# Antibody Fv variants against a DUF4406 domain-containing protein

Target, a DUF4406 domain-containing protein: MIIYLSGPITGYPDGNRPAFAAAAARLSHDGHTVINPHDLFQEDERLLRWEDYMRVDLAALLTCDQVQLLPGWDASRGARLEKYVAEQLGMPVVEDTGAA

Starting Fv, numbered sequentially along each chain: VH: QVQLVQSGAEVKKPGASVKVSCKASGYTSTIFYMVWVRQAPGQGLEWMGDLLPLFGVAFYSENFKGRVTMTRDTSTSTVYMELSSLRSEDTAVYYCARQSDYADVIGHWGQGTLVTVSS VL: DIQMTQSPSSLSASVGDRVTITCQASQDIYYNLSWYQQKPGKAPKLLIYYADNLADGVPSRFSGSGSGQDYTLTISSLQPEDFATYYCLQEASSEKTFGQGTKLEIK

Predicted complex (target, then binder):
């Protein structure tokens, strides 16, 4: 499957890259293709408006078979929007509980 | 550049409902969340919920769930907060706010709407 | 719910003083902390977001710091216009919570 990773980025140390990378590694090991939002942008694009990031992220999400939600998604306005879009399209949404 | 203009002050009796409006102008995309926050006289700030205008979907504080409804009219760039079953402790200034242009934080605030609930 | 405890609840200071205000969260909030300034009869104004980022138009005498559960707002040299109430806000959980506020008064 092609799986989109959705979770909190802003406010986290290193944009939460370790959590995204760990999830991507697990899913890739199981034979999936992973779309990690961190791979969609270069470092110098941090000056973009929040809407600009969301448009690129949503465009990538639309190419996927499934969304996987990382821990902390429900506090992120971006991840909540992504989850809602996926659900409205009938796209499966799976929560990664992230072992404590 | 974003401006949020709220409806005028209201006086209500216990058990009634109130509906406050918030009209946005300037850079107003429906993808930005609108936020409602209240402040009782002499008290601190209390988050009530978020509304995503793009889909009209709301995420309520557990403290208000069941009494609050947040809605939008995208044709007028206006959002609404309705609070039902009013009590005297609901007397407060009600603020609408909008998400910042650059971050997932509250960035722009309306002028506030005083709602007085008196028996 | 994440509880936010501000300290002190109030303080008196003189123009030119260095002032610090703290917020402690009941759990790690991963820099998802903002600081707001509110003057009487006015809406709050964003000062600091993501713990240490200065909002547009905010004077450089304001700064934020902290990590984990402990965050600090600092005013390096207090000005007359800085006498206000200050609030922190955590947005690390679905239930957003403000600190109770710190009233900064002129001595």
């Amino acid at each position: 499957m092609i799986i989109y990773l959705s979770g909190p980025i802003t406010g986290y140390p290193d944009g939460n890259r370790p959590a995204f990378a760990a999830a991507a590694a697990r899913l890739s090991h199981d034979g999936h293709t992973v779309i990690n939002p961190h791979d969609l942008f270069q470092e110098d694009e941090r000056l973009l408006r929040w809407e600009d990031y969301m448009r690129v992220d949503l465009a990538a999400l639309l190419t996927c078979d499934q969304v996987q939600l990382l821990p902390g998604w429900d506090a992120s306005r971006g991840a909540r929007l992504e989850k809602y879009v996926a659900e409205q399209l009938g796209m499966p949404v799976v929560e990664d509980t992230g072992a404590a | 550049q974003v401006q949020l203009v709220q409806s005028g002050a209201e006086v209500k009796k216990p058990g009634a409902s109130v509906k406050v409006s918030c009209k946005a102008s300037g850079y107003t995309s429906t993808i930005f969340y609108m936020v409602w926050v209240r402040q009782a006289p002499g008290q601190g700030l209390e988050w009530m919920g978020d509304l995503l205008p793009l889909f009209g979907v709301a995420f309520y504080s557990e403290n208000f769930k069941g009494r609050v409804t947040m809605t939008r009219d995208t044709s007028t760039s206006t959002v609404y907060m309705e609070l039902s079953s009013l009590r005297s402790e609901d007397t407060a200034v009600y603020y609408c706010a909008r998400q910042s242009d650059y971050a997932d934080v509250i960035g722009h605030w309306g002028q506030g709407t005083l709602v007085t609930v008196s028996s | 719910d994440i509880q936010m405890t501000q300290s002190p609840s109030s303080l008196s200071a003189s123009v030119g003083d260095r002032v610090t205000i703290t917020c402690q969260a009941s759990q790690d909030i991963y820099y998802n902390l903002s600081w707001y300034q509110q003057k009487p009869g006015k809406a709050p104004k964003l000062l600091i977001y993501y713990a240490d980022n200065l909002a547009d138009g905010v004077p450089s005498r304001f700064s934020g710091s902290g990590s984990g559960q402990d965050y600090t707002l600092t005013i390096s040299s207090l000005q007359p216009e800085d006498f206000a109430t200050y609030y922190c806000l955590q947005e690390a959980s679905s239930e957003k919570t403000f600190g109770q506020g710190t009233k900064l008064e002129i001595k």

All structures and all gains, losses and ties in binding described here are computed, not measured.

## VL A92G

VL A92G gives stronger predicted binding than the starting design and becomes the current lead. This CDR-L3 position only grazes target A75, with or without the methyl group, while VH Y102 gains packing against target L48. Glycine may let the loop settle differently, but the local contacts do not explain the gain.

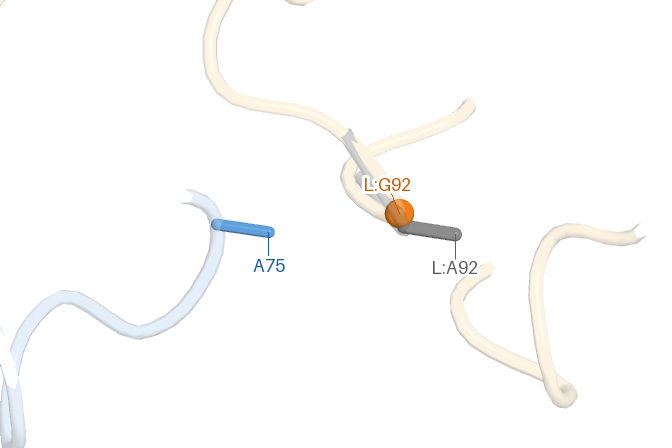
VL A92G beside target A75, with the old side chain in gray, the new one in orange and target residues in blue. Throughout, dashed lines are the polar contacts of just the one model drawn; the text follows the consensus of the predictions, so the two can differ.

## VH F55I

With VH F55I, predicted binding is much weaker, so phenylalanine stays. Its ring in CDR-H2 covers target Y84 and V85, whereas isoleucine reaches only Y84. VL Y31 and S94 also lose their packing on target G11 and D74. The shorter, branched side chain probably covers this helical surface less well.

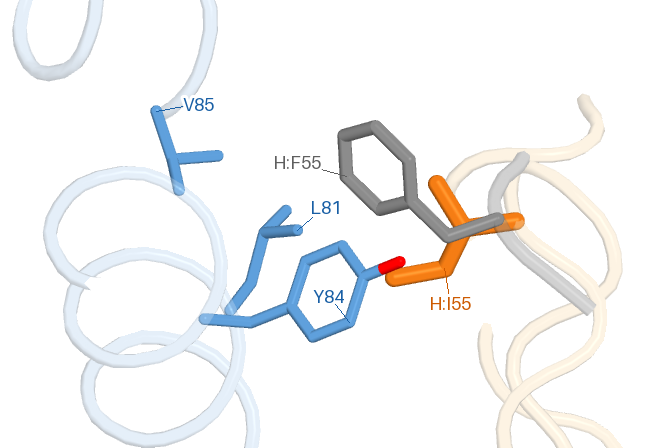
VH F55I with target L81, Y84 and V85.

## VH Y33F

VH Y33F leaves predicted binding about the same and is not adopted. In CDR-H1, tyrosine packs against target W50 and R77 and hydrogen-bonds to the backbone of R77 and L81. Phenylalanine gives up those bonds but packs against all three residues, while VL Y50 loses its hydrogen bond to target T10. The ring appears to matter more than the hydroxyl.

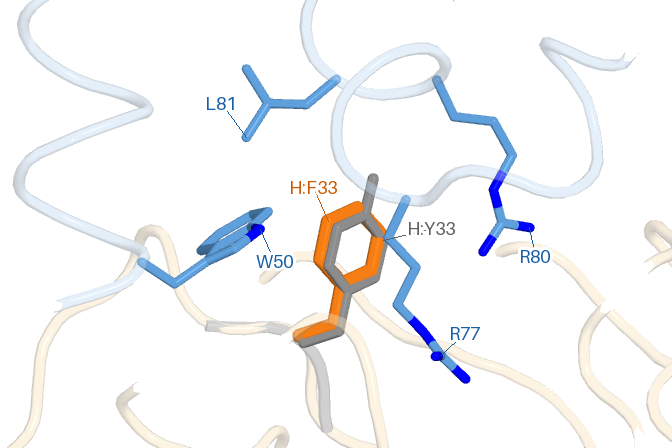
VH Y33F with target W50, R77, R80 and L81.

## VL Y31N

Predicted binding is stronger with VL Y31N, which joins the current lead. The CDR-L1 tyrosine lies across target G11, Y12 and P13. Asparagine touches only G11 but adds a hydrogen bond to its backbone. Glycine leaves the main chain accessible, so a small amide may suit this loop better than a broad ring.

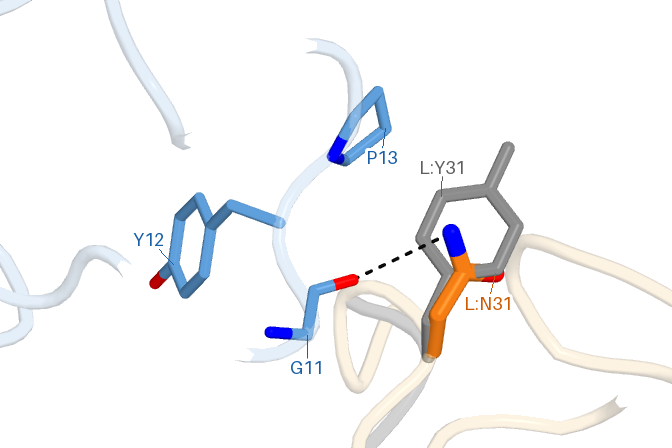
VL Y31N with target G11, Y12 and P13.

## VH Y102W

VH Y102W makes little difference to predicted binding, and tyrosine is retained. This CDR-H3 residue already rests on target L48 and R49, and the larger indole extends the contact to L47. Extra coverage of this loop brings no evident benefit.

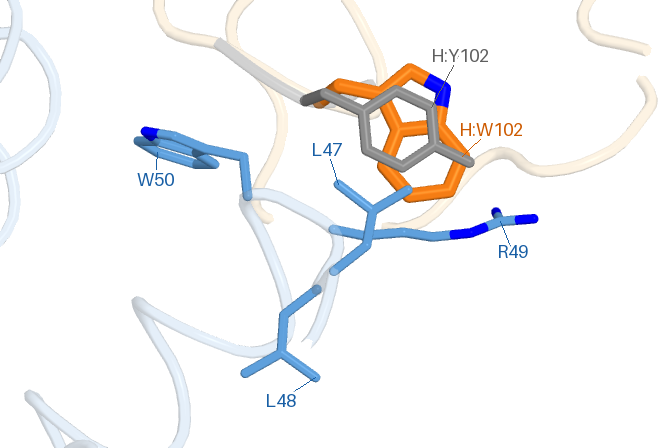
VH Y102W with target L47, L48, R49 and W50.

## VH S29Y

Predicted binding weakens with VH S29Y, and the replacement is dropped. The CDR-H1 serine hydrogen-bonds to target E51, whereas tyrosine finds no stable contact. Nearby VH Y27 also loses its packing on target R49 and its hydrogen bond to E51, suggesting that the bulky ring unsettles this stretch of the loop.

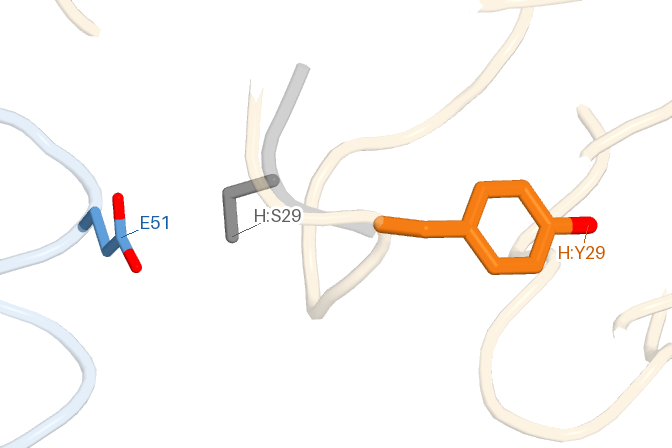
VH S29Y beside target E51.

## VH D104H

VH D104H makes predicted binding much weaker and is set aside. The CDR-H3 aspartate packs against target R77, forms a salt bridge with it and hydrogen-bonds to its backbone. The histidine variant cannot be placed reliably on the target, so its contacts are unknown. Losing a negative charge beside the arginine is a likely cause.

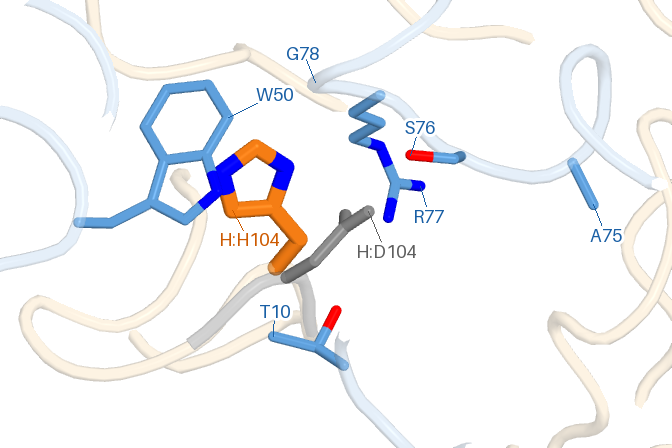
VH D104H, overlaid on the current lead's pose, with target T10, W50, A75, S76, R77 and G78.

## VH Y33S

For VH Y33S, predicted binding is weaker, and the current lead stands. Serine only brushes target R77, giving up tyrosine's packing on W50 and R77 and its hydrogen bonds to the target backbone. VH F32 loses contact with target E51, although VH F55 picks up target Q88. Serine is probably too small to fill the ring's space.

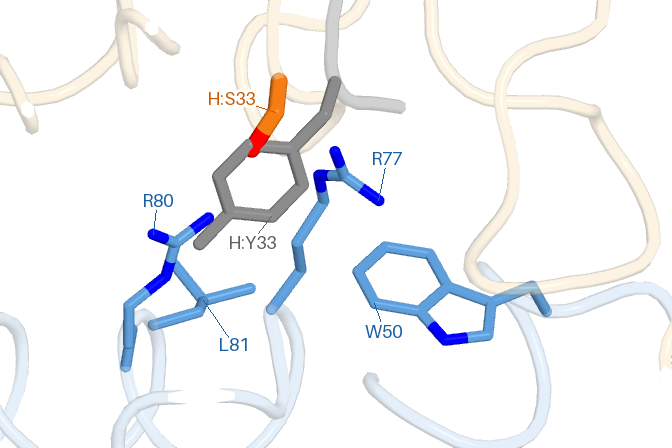
VH Y33S with target W50, R77, R80 and L81.

## VH F59Y

Predicted binding is essentially unchanged by VH F59Y, which is not carried forward. Either ring at this CDR-H2 position packs against target R80, and the added hydroxyl finds no hydrogen-bond partner on the target.

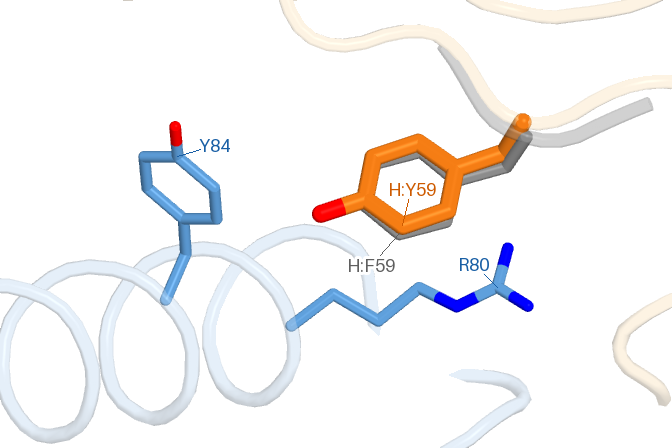
VH F59Y with target R80 and Y84.

## VH F55M

VH F55M yields weaker predicted binding, so phenylalanine remains. Methionine keeps the contact with target V85 but loses Y84, the reverse of isoleucine. Hydrophobicity alone seems insufficient here, since neither aliphatic side chain spans both residues as the ring does.

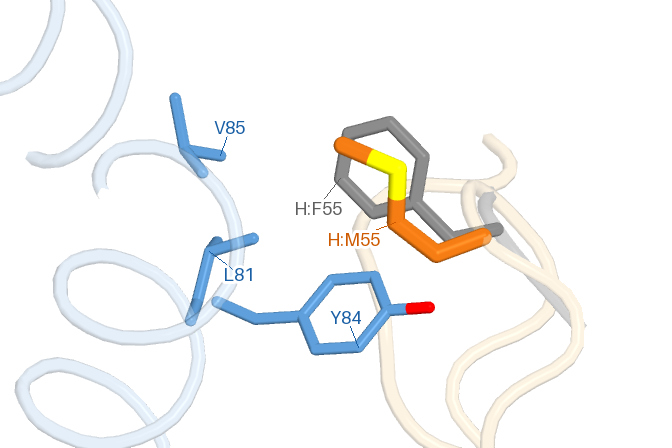
VH F55M with target L81, Y84 and V85.

## VL Y30F

With VL Y30F, predicted binding holds roughly level, and the current lead keeps its tyrosine. Both side chains pack from CDR-L1 against target Y12, so the hydroxyl appears dispensable.

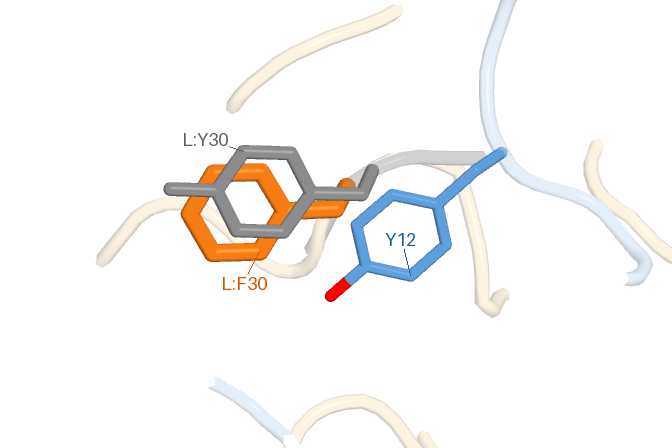
VL Y30F beside target Y12.

## VH Y33N

Predicted binding is far weaker for VH Y33N, which is discarded. No dependable model of the complex emerges, leaving the new contacts unknown. A short amide presumably cannot reproduce tyrosine's packing against target W50 and R77, even though it can form hydrogen bonds.

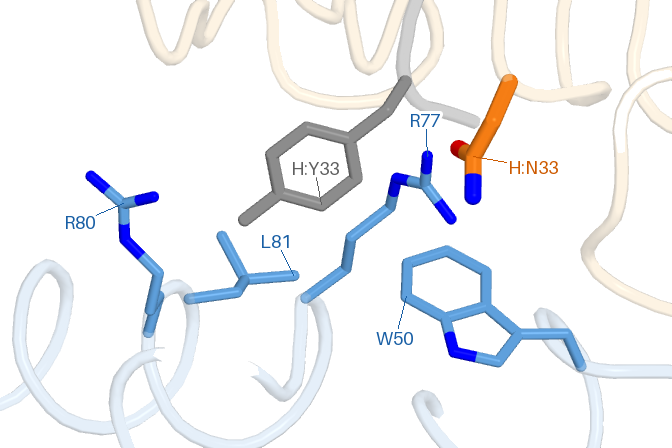
VH Y33N with target W50, R77, R80 and L81.

## VH Y33E

VH Y33E leads to much weaker predicted binding and is not kept. Glutamate forms salt bridges with target R77 and R80, and VH Q99 and D104 gain contacts with R77. However, the ring's packing on target W50 and its bonds to the target backbone disappear. VH Y27 also loses target R49 and E51, and VH D101 loses its salt bridge to R49. Together with the other replacements at this position, this suggests that charge pairing cannot substitute for an aromatic ring.

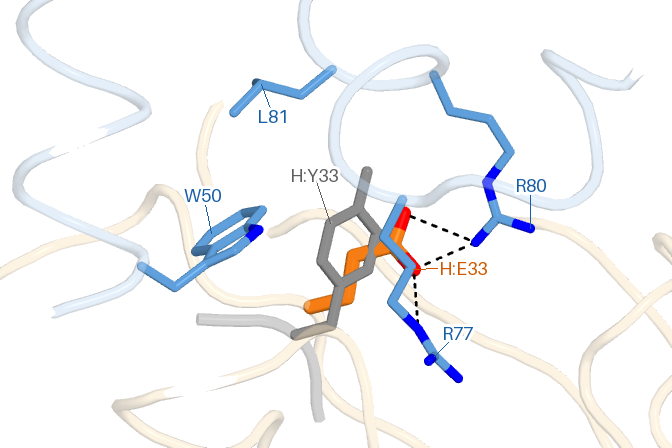
VH Y33E with target W50, R77, R80 and L81.

## VH D50Y

With VH D50Y, predicted binding becomes far weaker, so aspartate is retained. This CDR-H2 residue forms a salt bridge with target R77, and the tyrosine variant has no well-defined position on the target. Lost charge, added bulk or both could be responsible.

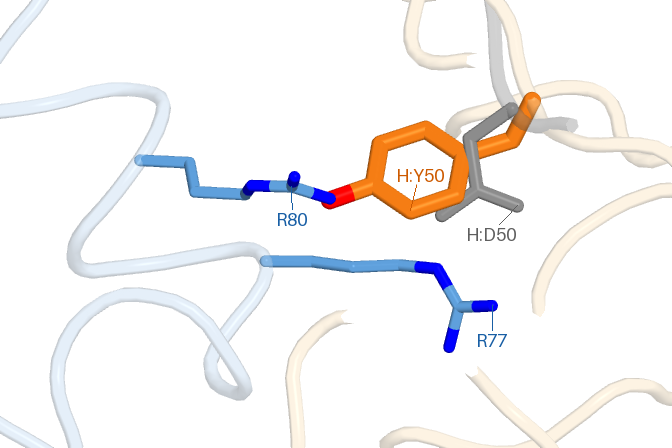
VH D50Y, overlaid on the current lead's pose, with target R77 and R80.

## VH L52I

VH L52I gives much stronger predicted binding and enters the current lead. Both isomers pack from CDR-H2 against target L81, and the contact changes appear in CDR-H1. VH T30 gains hydrogen bonds to target E51, one involving backbone, while VH S29 trades its hydrogen bond to E51 for packing. VH Y27 lets go of target R49 and E51. Branching closer to the backbone may reposition the neighboring loop, though the contacts do not show how.

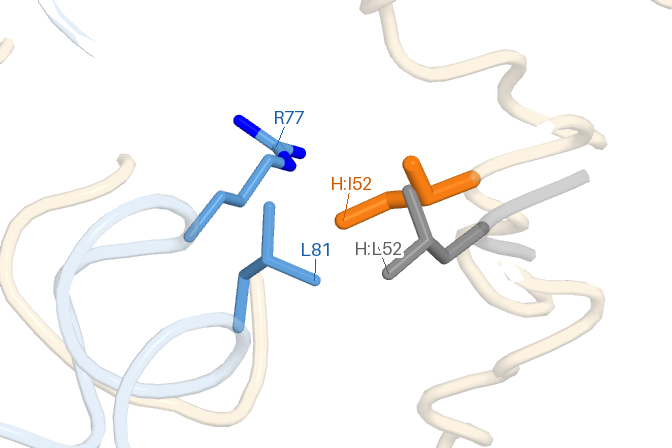
VH L52I with target R77 and L81.

## The final design

The best design combines VL A92G, VL Y31N and VH L52I. Its predicted binding is much stronger than that of the starting Fv, and its interface is modelled with confidence.

Final sequence: VH: QVQLVQSGAEVKKPGASVKVSCKASGYTSTIFYMVWVRQAPGQGLEWMGDLIPLFGVAFYSENFKGRVTMTRDTSTSTVYMELSSLRSEDTAVYYCARQSDYADVIGHWGQGTLVTVSS VL: DIQMTQSPSSLSASVGDRVTITCQASQDIYNNLSWYQQKPGKAPKLLIYYADNLADGVPSRFSGSGSGQDYTLTISSLQPEDFATYYCLQEGSSEKTFGQGTKLEIK

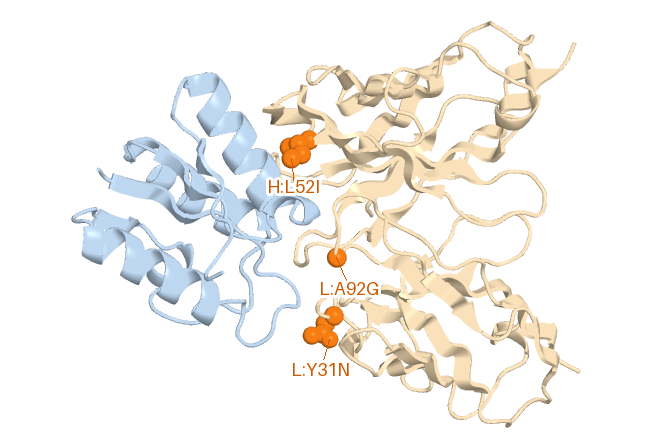
The final complex, with the target in pale blue, the binder in pale orange and side chains that differ from the start as orange spheres.

## What the predictions favor

The predictions favor acidic side chains around target R77, which pairs with VH D50, VH D104 and VL E91 in the final model. Both aspartates are best preserved, while VL E91 is untested. VH position 33 calls for an aromatic ring against target W50 and R77, with tyrosine and phenylalanine performing alike.

On the target helix carrying L81, Y84 and V85, the preferred side chains are isoleucine at VH 52 and phenylalanine at VH 55. Near target E51, serine is favored over tyrosine at VH 29, and neighboring VH T30 supplies hydrogen bonds to target E51 and R55. In the light chain, the models prefer asparagine at position 31, bonded to the backbone of target G11, and glycine at 92. The aromatic swaps tried at VH 59, VH 102 and VL 30 are tolerated without gain.

The predictions argue against small polar or acidic residues at VH 33, isoleucine or methionine at VH 55, a bulky ring at VH 29, and trading either aspartate for a larger, uncharged side chain.